Side-chain substitutions in an antibody against a response regulatory domain

Our target is a response regulatory domain-containing protein from the bacterial candidate phyla.

Here is its sequence: MSTNSGQRSRMTTSAQRIPHLADLRGYTILVLEDDPDTLELLRAILNACGARVLLADTTHHARGYLHTLRPDLVVSDLALPSEDGLAFVRWLRGHRDPDVARIPVVAVTAFYEDYPPTRATDFAAYFRKPIPIDGFCRTVADLLRERV

And here is the starting antibody Fv, numbered sequentially along each chain: VH: EVQLQQSGPELVQPGASVKISCKTSGYIFNFNFMHWVKQSHGKSLEWIGGIQTYYGETSYKQSFKDKATLTVDKSSSTAYMELNSLTSEDSAVYYCATQPLRYWGQGTLVTVSA VL: DILLTQSPAILSVSPGERVSFSCRASQSVGHELHWFQQRINGSPRLLIEYASRRRSGIPSRFSGSGSGTDFTLTINSVESEDIADYYCQQYETFPQTFGSGTKLEIK

Structure prediction before any mutation:
Amino acid sequence: MSTNSGQRSRMTTSAQRIPHLADLRGYTILVLEDDPDTLELLRAILNACGARVLLADTTHHARGYLHTLRPDLVVSDLALPSEDGLAFVRWLRGHRDPDVARIPVVAVTAFYEDYPPTRATDFAAYFRKPIPIDGFCRTVADLLRERV
Amino acid sequence: EVQLQQSGPELVQPGASVKISCKTSGYIFNFNFMHWVKQSHGKSLEWIGGIQTYYGETSYKQSFKDKATLTVDKSSSTAYMELNSLTSEDSAVYYCATQPLRYWGQGTLVTVSA
Amino acid sequence: DILLTQSPAILSVSPGERVSFSCRASQSVGHELHWFQQRINGSPRLLIEYASRRRSGIPSRFSGSGSGTDFTLTINSVESEDIADYYCQQYETFPQTFGSGTKLEIK
């Protein structure tokens, strides 16, 4: 399992970043995604870029992390079952701590028609599944550097 | 620094078309949204539409669906708006802006002369 | 479309005075309302996000309040550089819409 092509990235820890990907070392990223395969894919992609990843499969889990931690960026699927797809983002933007309220959110969705570009919800970037890995990592890195 | 540089002013005849460009720098153009806004002289702002800059998917205010066409060129980080069948009611300053209207271009004056 | 009614159309005040701008929505927009400043010959400048959150770099004399249908932008002590038109904008309901604007003048 450790040597075939493509599986090398699944064996890589955050300390052993894949060099041709964008560099996310030193950043913590919260991923909100209910589908376990997509959640693991996003974890693997972001770990391969060197990021620490917090995984949440419900908005309740995601809110829980924000009680004690300050992720640098959130990656959120907008099509969550039995939840308003924008509910977490609205909760985040209404947060009393401005450092939490300003955390950039990258949207991911299989259902573009439900979340058209005309919604003025503050997404820093928007991706349709399947996610273009190099574009995704570079976009996340650029967003994090703009906050400096 | 984020900058949105729009093309220069246009003086055109009724019935003509105009294509306005919005070139971005210091901004993550791909996988984002670009909005276009109209401001007639002495009047408020009116949202025209938006385009997802990687996939090219668009949405328009109903009154602009047959008036405006939004496109992007990803390789040059440039968004475009084409206005067709111009009338005097189309004379205005047109802005591009990032989602959620955080960074704005300098505006492009379009004057439709009788 | 959601109508945003701004009142008054013109505010004329002396430097150092407190001024408030009103924006009323024809139906609830929750907290999804922005305030913009536009100086003469300038582009709109985002001042207040989400009804009350001042954007980084905006002077502390600016504040926003309200939710639902009634919103207020306040300048606690008006300065000469504040001469501008001020617009509210909602983005809760498609299509996003702007208010009619309030012009601030300094006596």

All the structures and binding effects we discuss are predicted by computation; none is measured.

We begin with H:Tyr55Phe in CDR-H2, which is predicted to bind more weakly than the starting design. H: and L: mark the antibody's heavy and light chains, and target residues take no prefix. The tyrosine rests against Phe127 and Arg128 and hydrogen bonds to the Arg128 backbone. Phenylalanine lacks the hydroxyl for that bond, a plausible cause, although the variant cannot be placed reliably on the target. The starting design remains our best so far, the incumbent.

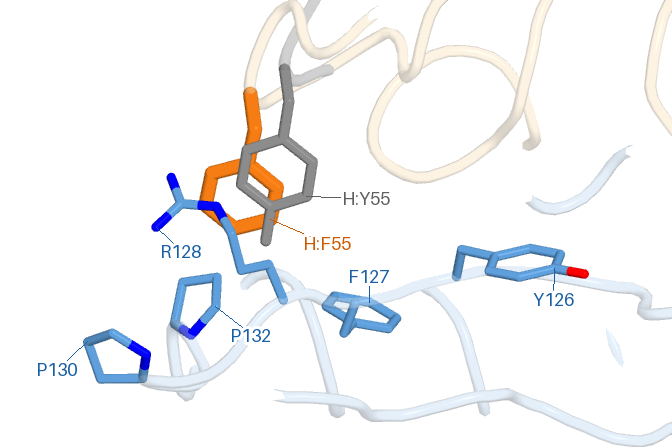
H:Tyr55Phe, with the old side chain in gray, the new one in orange, and target residues including Phe127 and Arg128 in blue. These views use one predicted model apiece and draw its polar contacts as dashes; some don't hold up in repeat predictions, and the text doesn't count them.

Round two tries L:Glu49Ile in the framework, and the variant is predicted to bind more weakly. The glutamate sits near the target's Asp122, so removing its charge might seem to relieve a repulsion. But the isoleucine variant yields no trustworthy pose, and the contacts leave this result unexplained.

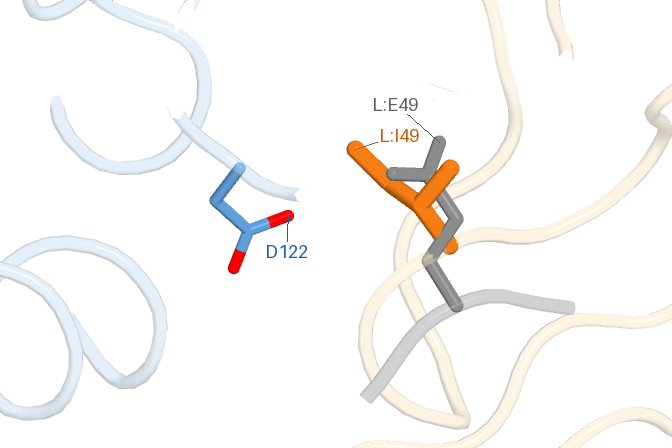
L:Glu49Ile beside the target's Asp122.

With H:Tyr55Val in round three, the antibody is predicted to bind more weakly. Valine has neither the ring that lies against Phe127 and Arg128 nor the hydroxyl that reaches the backbone. Either loss could matter, but the new binding geometry is too uncertain to tell us.

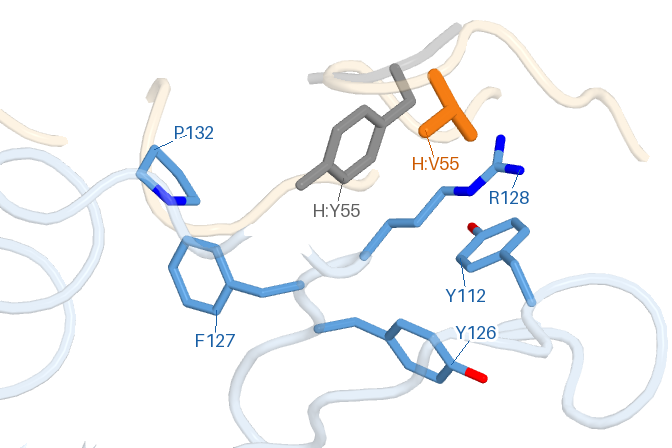
H:Tyr55Val with the target's Tyr126, Phe127 and Arg128.

Round four brings H:Gly26Ser in CDR-H1, and predicted binding is essentially unchanged. Glycine only grazes the target's Glu146, and serine does the same. A small polar side chain apparently has little to do at this edge of the interface, and we keep the glycine.

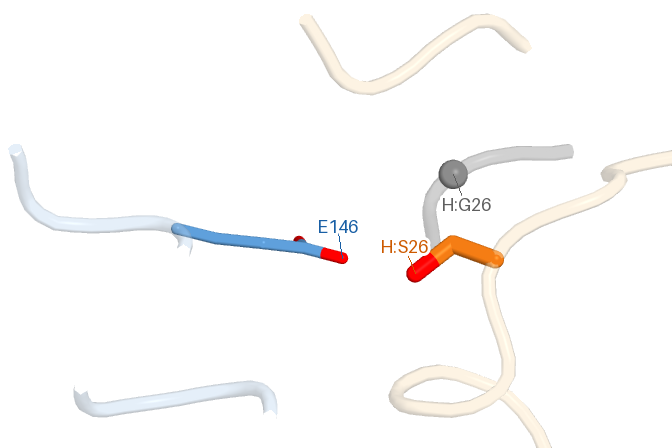
H:Gly26Ser near the target's Glu146, with the old antibody overlaid on the new pose.

In round five, H:Glu57Met in CDR-H2 is predicted to bind more weakly. The glutamate contacts Tyr112 and forms a salt bridge with Arg128. Methionine offers length without charge, so it cannot keep that bridge. This is a tentative explanation, since the variant has no dependable pose.

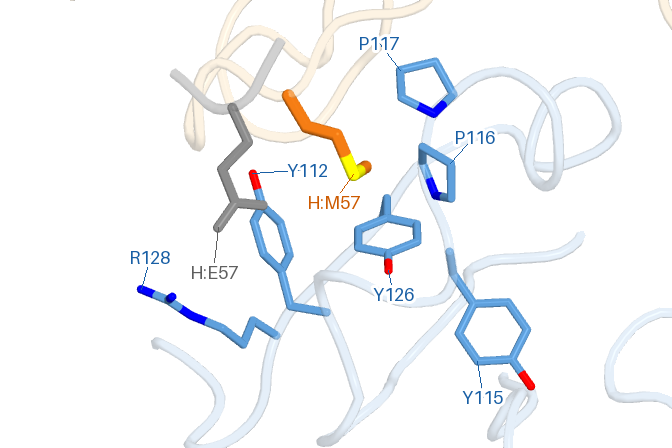
H:Glu57Met among target residues including Tyr112, Pro117 and Arg128.

Round six makes L:Glu32Gln in CDR-L1, and this antibody is predicted to bind more tightly. The glutamate has a salt bridge with Arg90, whereas the neutral glutamine only brushes Arg90, Arg93 and Asp122. Meanwhile L:Glu92 takes over the bridge to Arg90, and H:Arg102 loses its own bridge to Asp122. Perhaps it helps to remove negative charge near Asp122 while Arg90 still has a partner. This variant becomes the incumbent.

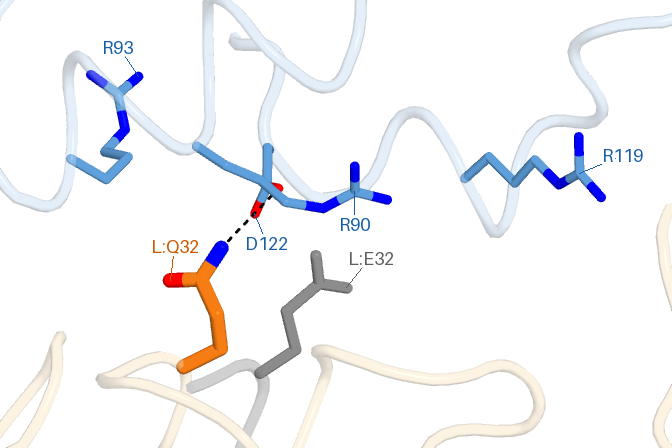
L:Glu32Gln with the target's Arg90, Arg93 and Asp122.

Next comes H:Asn32Arg in CDR-H1, and in this seventh round the design is predicted to bind far more tightly. The asparagine hydrogen bonds to the Ala124 backbone. Arginine lies against Leu143 and forms a salt bridge with Glu146, which suggests a good match: a long aliphatic stem for the leucine and a positive tip for the acid.

The surrounding contacts shift too. H:Phe33 gains contact with Thr118, Phe123 and Ala125, while H:Trp47 and L:Phe94 leave Thr118 and H:Gln99 loses its bond to the Thr121 backbone. We carry the arginine forward.

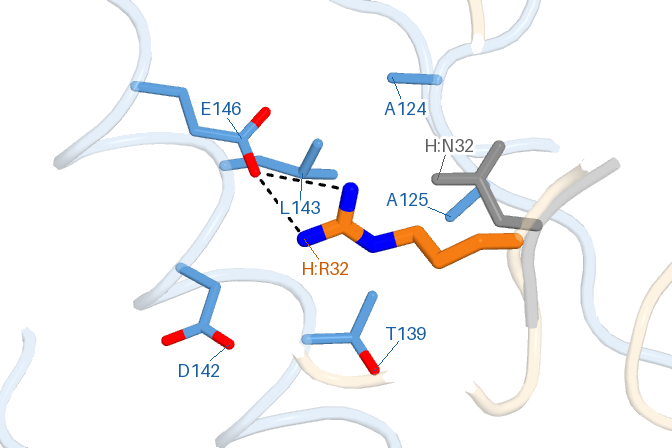
H:Asn32Arg with target residues including Ala124, Leu143 and Glu146.

Round eight applies H:Tyr55Phe to this new incumbent, and the result is predicted to bind more weakly. This time we can compare the two poses. Both rings sit against Tyr126, Phe127 and Arg128, but only tyrosine bonds to the Arg128 backbone. That points to the hydroxyl as the useful feature, in agreement with both earlier substitutions here. Tyrosine stays.

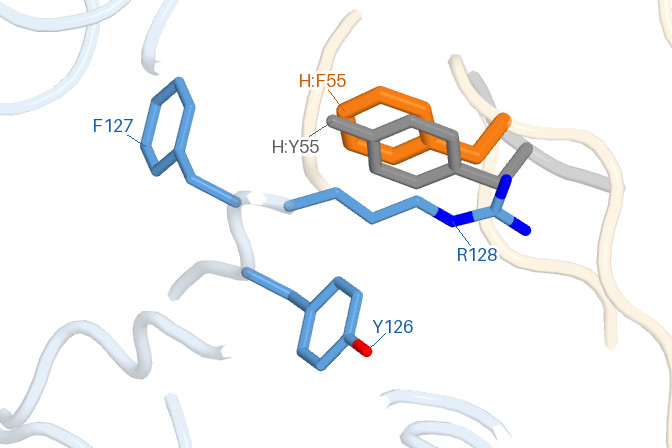
H:Tyr55Phe against the target's Tyr126, Phe127 and Arg128.

For round nine we have L:Arg53Ser in CDR-L2, which is predicted to bind more tightly. In the incumbent, this arginine lies close to the target's Arg102, placing two positive charges together. Serine removes that pairing and nestles against Pro98. Elsewhere, L:His31 meets Gly94, L:Tyr50 hydrogen bonds to Arg93, and H:Gln99 recovers its bond to the Thr121 backbone. Less charge and less bulk probably let the light chain settle against the target. The serine joins the incumbent.

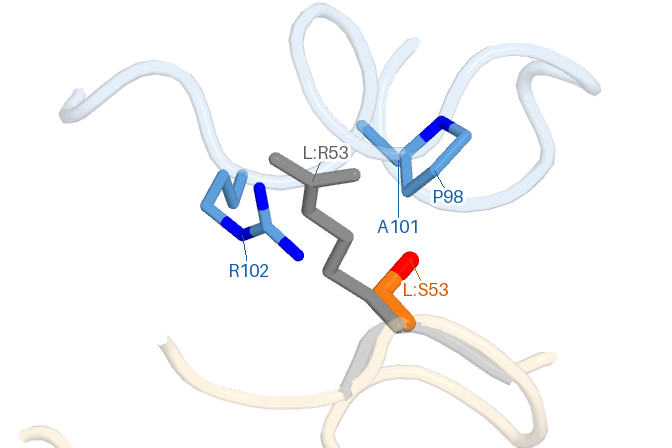
L:Arg53Ser near the target's Pro98, Ala101 and Arg102, with the old antibody overlaid on the new pose.

Round ten tests H:Phe31Leu in CDR-H1, and the variant is predicted to bind far more weakly. Yet leucine keeps the backbone-to-backbone hydrogen bond with Tyr126, still touches Phe127, Pro132 and Gly135, and even adds Thr139. Other positions gain some contacts, but H:Ile28 loses its backbone bond to Asp142, H:Arg32 leaves Ala125, and L:Tyr91 no longer presses against Asp122. A flat aromatic ring may fit this patch better than a branched chain, though the contacts hardly explain so large a drop. We retain phenylalanine.

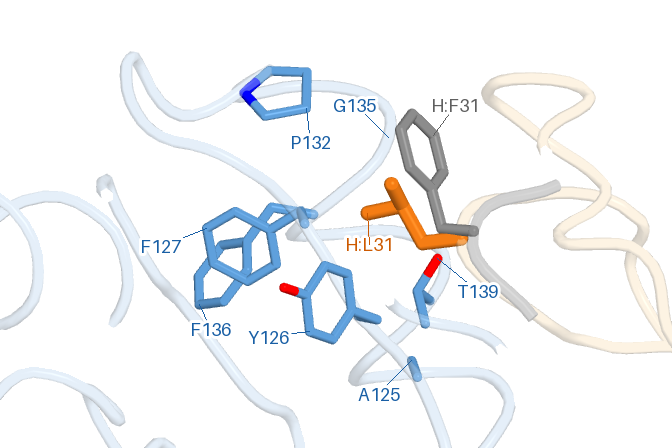
H:Phe31Leu among target residues including Phe127, Pro132, Gly135 and Thr139.

H:Gln99Met in CDR-H3, our eleventh round, leaves predicted binding about where it is. Glutamine hydrogen bonds to the backbone at Thr121 and Phe123. Methionine gives up those bonds and leans on Glu146, while H:Ile28 picks up Arg138. The new packing may offset the lost polar contacts, and the incumbent stands.

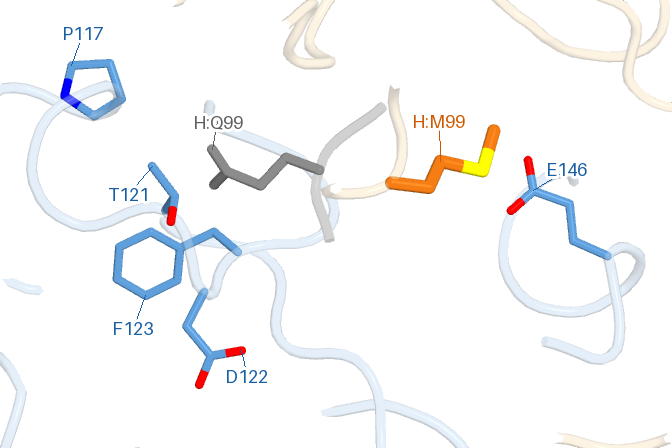
H:Gln99Met with target residues including Thr121, Phe123 and Glu146.

In round twelve, L:Phe94Leu in CDR-L3 is predicted to bind about as tightly as the incumbent. Phenylalanine contacts Arg119, whereas leucine contacts Thr118 and Thr121. This target loop seems to accommodate either hydrophobic shape, and the substitution is not carried forward.

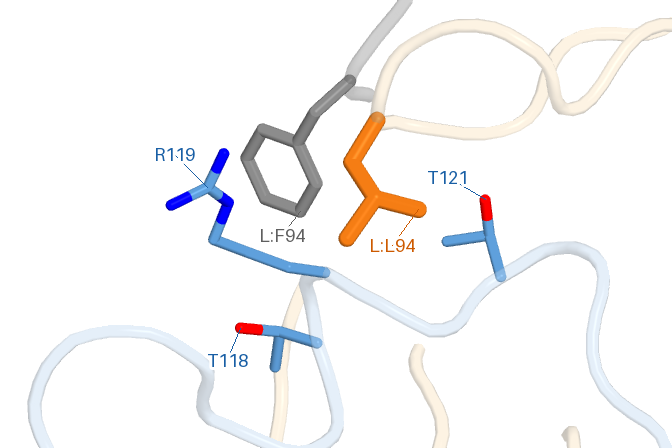
L:Phe94Leu beside the target's Thr118, Arg119 and Thr121.

Round thirteen introduces H:Phe31Tyr, and the antibody is predicted to bind more tightly. Tyrosine preserves the backbone bond with Tyr126 and the packing against Phe127, Pro132 and Gly135. Nearby, H:Ile28 gains Arg138 and H:Arg32 loses Ala125. Taken with the leucine result, this suggests a preference for an aromatic ring. The added hydroxyl shows no hydrogen bond to the target, however, so the source of the gain is unclear. We adopt the tyrosine.

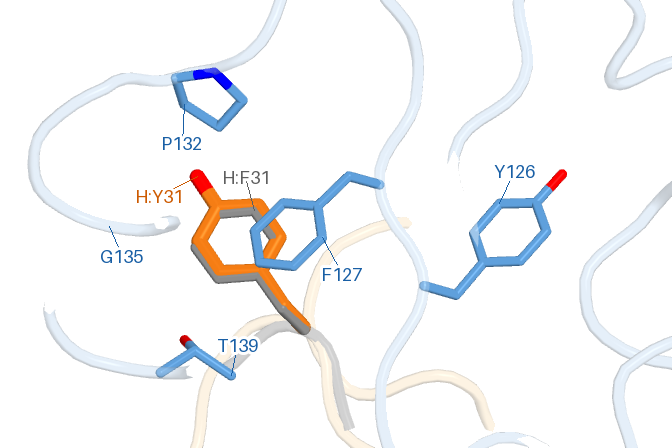
H:Phe31Tyr with target residues including Tyr126, Phe127, Pro132 and Gly135.

With H:Arg102Leu in CDR-H3, round fourteen gives a design predicted to bind more weakly. The arginine only skims Glu146, and leucine makes no lasting target contact. Across the interface, L:Gln32 and L:Tyr50 lose their hydrogen bonds to Asp122, and L:His31 leaves Arg93. The target's own Arg102 gains a salt bridge with L:Glu49 but also comes near the positive L:Arg55. The cost therefore looks indirect, arising from how the light chain sits. We keep the arginine.

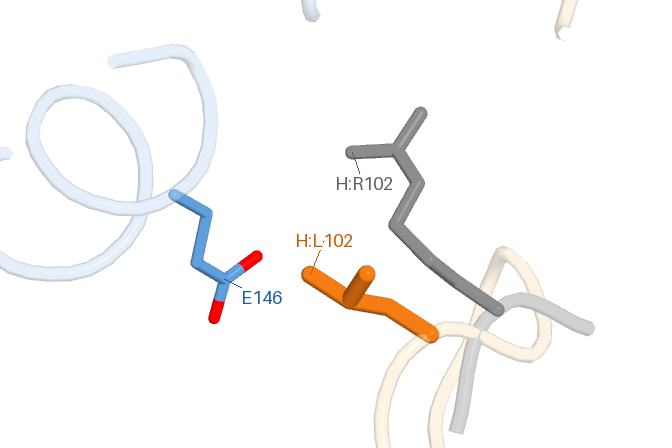
H:Arg102Leu near the target's Glu146.

Round fifteen tries L:Ser53Trp, which is predicted to bind more weakly. Serine touches Pro98 and Arg102 on the target and hydrogen bonds to the Pro98 backbone. Tryptophan retains only the Arg102 contact. In addition, L:His31 parts from Arg93 and Gly94, and L:Gln32 loses its bond to Asp122. Like arginine before it, tryptophan may be too bulky for this spot, and serine stays.

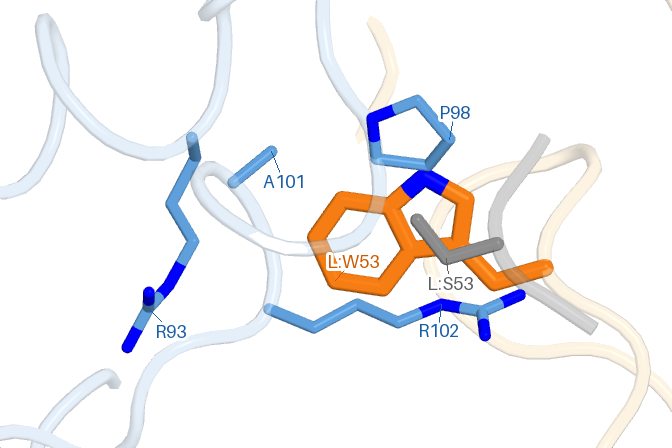
L:Ser53Trp with the target's Arg93, Pro98, Ala101 and Arg102.

Our best design thus combines L:Glu32Gln, H:Asn32Arg, L:Arg53Ser and H:Phe31Tyr, and it is predicted to bind far more tightly than the starting antibody, with a confidently modelled interface.

Here is its sequence: VH: EVQLQQSGPELVQPGASVKISCKTSGYIFNYRFMHWVKQSHGKSLEWIGGIQTYYGETSYKQSFKDKATLTVDKSSSTAYMELNSLTSEDSAVYYCATQPLRYWGQGTLVTVSA VL: DILLTQSPAILSVSPGERVSFSCRASQSVGHQLHWFQQRINGSPRLLIEYASSRRSGIPSRFSGSGSGTDFTLTINSVESEDIADYYCQQYETFPQTFGSGTKLEIK

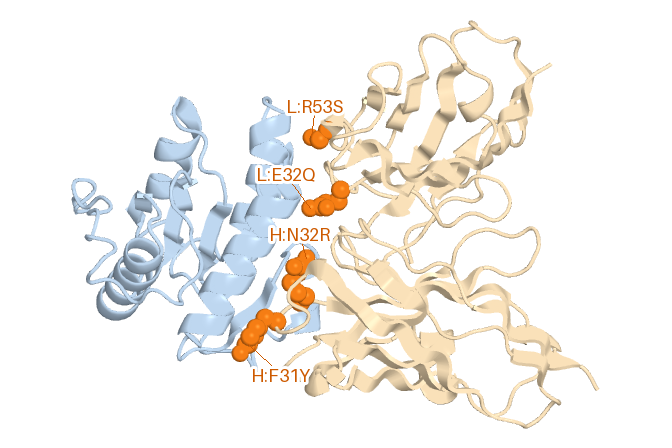
The whole final complex, with the target in pale blue, the antibody in pale orange, and the side chains that differ from the start as orange spheres.

So what does this target want from a binder? On the heavy chain, the predictions favor an aromatic ring at H:31, preferably tyrosine, against Phe127, Pro132 and Gly135. They favor a long, positive side chain at H:32 to reach Leu143 and Glu146, and tyrosine at H:55 to bond with the Arg128 backbone. On the light chain, they favor neutral glutamine at L:32, which joins L:Tyr50 and L:Tyr91 in hydrogen bonding to Asp122 while L:Glu92 pairs with Arg90. At L:53, they favor a small, polar serine beside Pro98.

The same predictions argue against leucine at H:31, losing the hydroxyl at H:55, and arginine or tryptophan at L:53. They also discourage the hydrophobic replacements tried for H:Glu57, H:Arg102 and L:Glu49, even where the original residue appears to contribute little.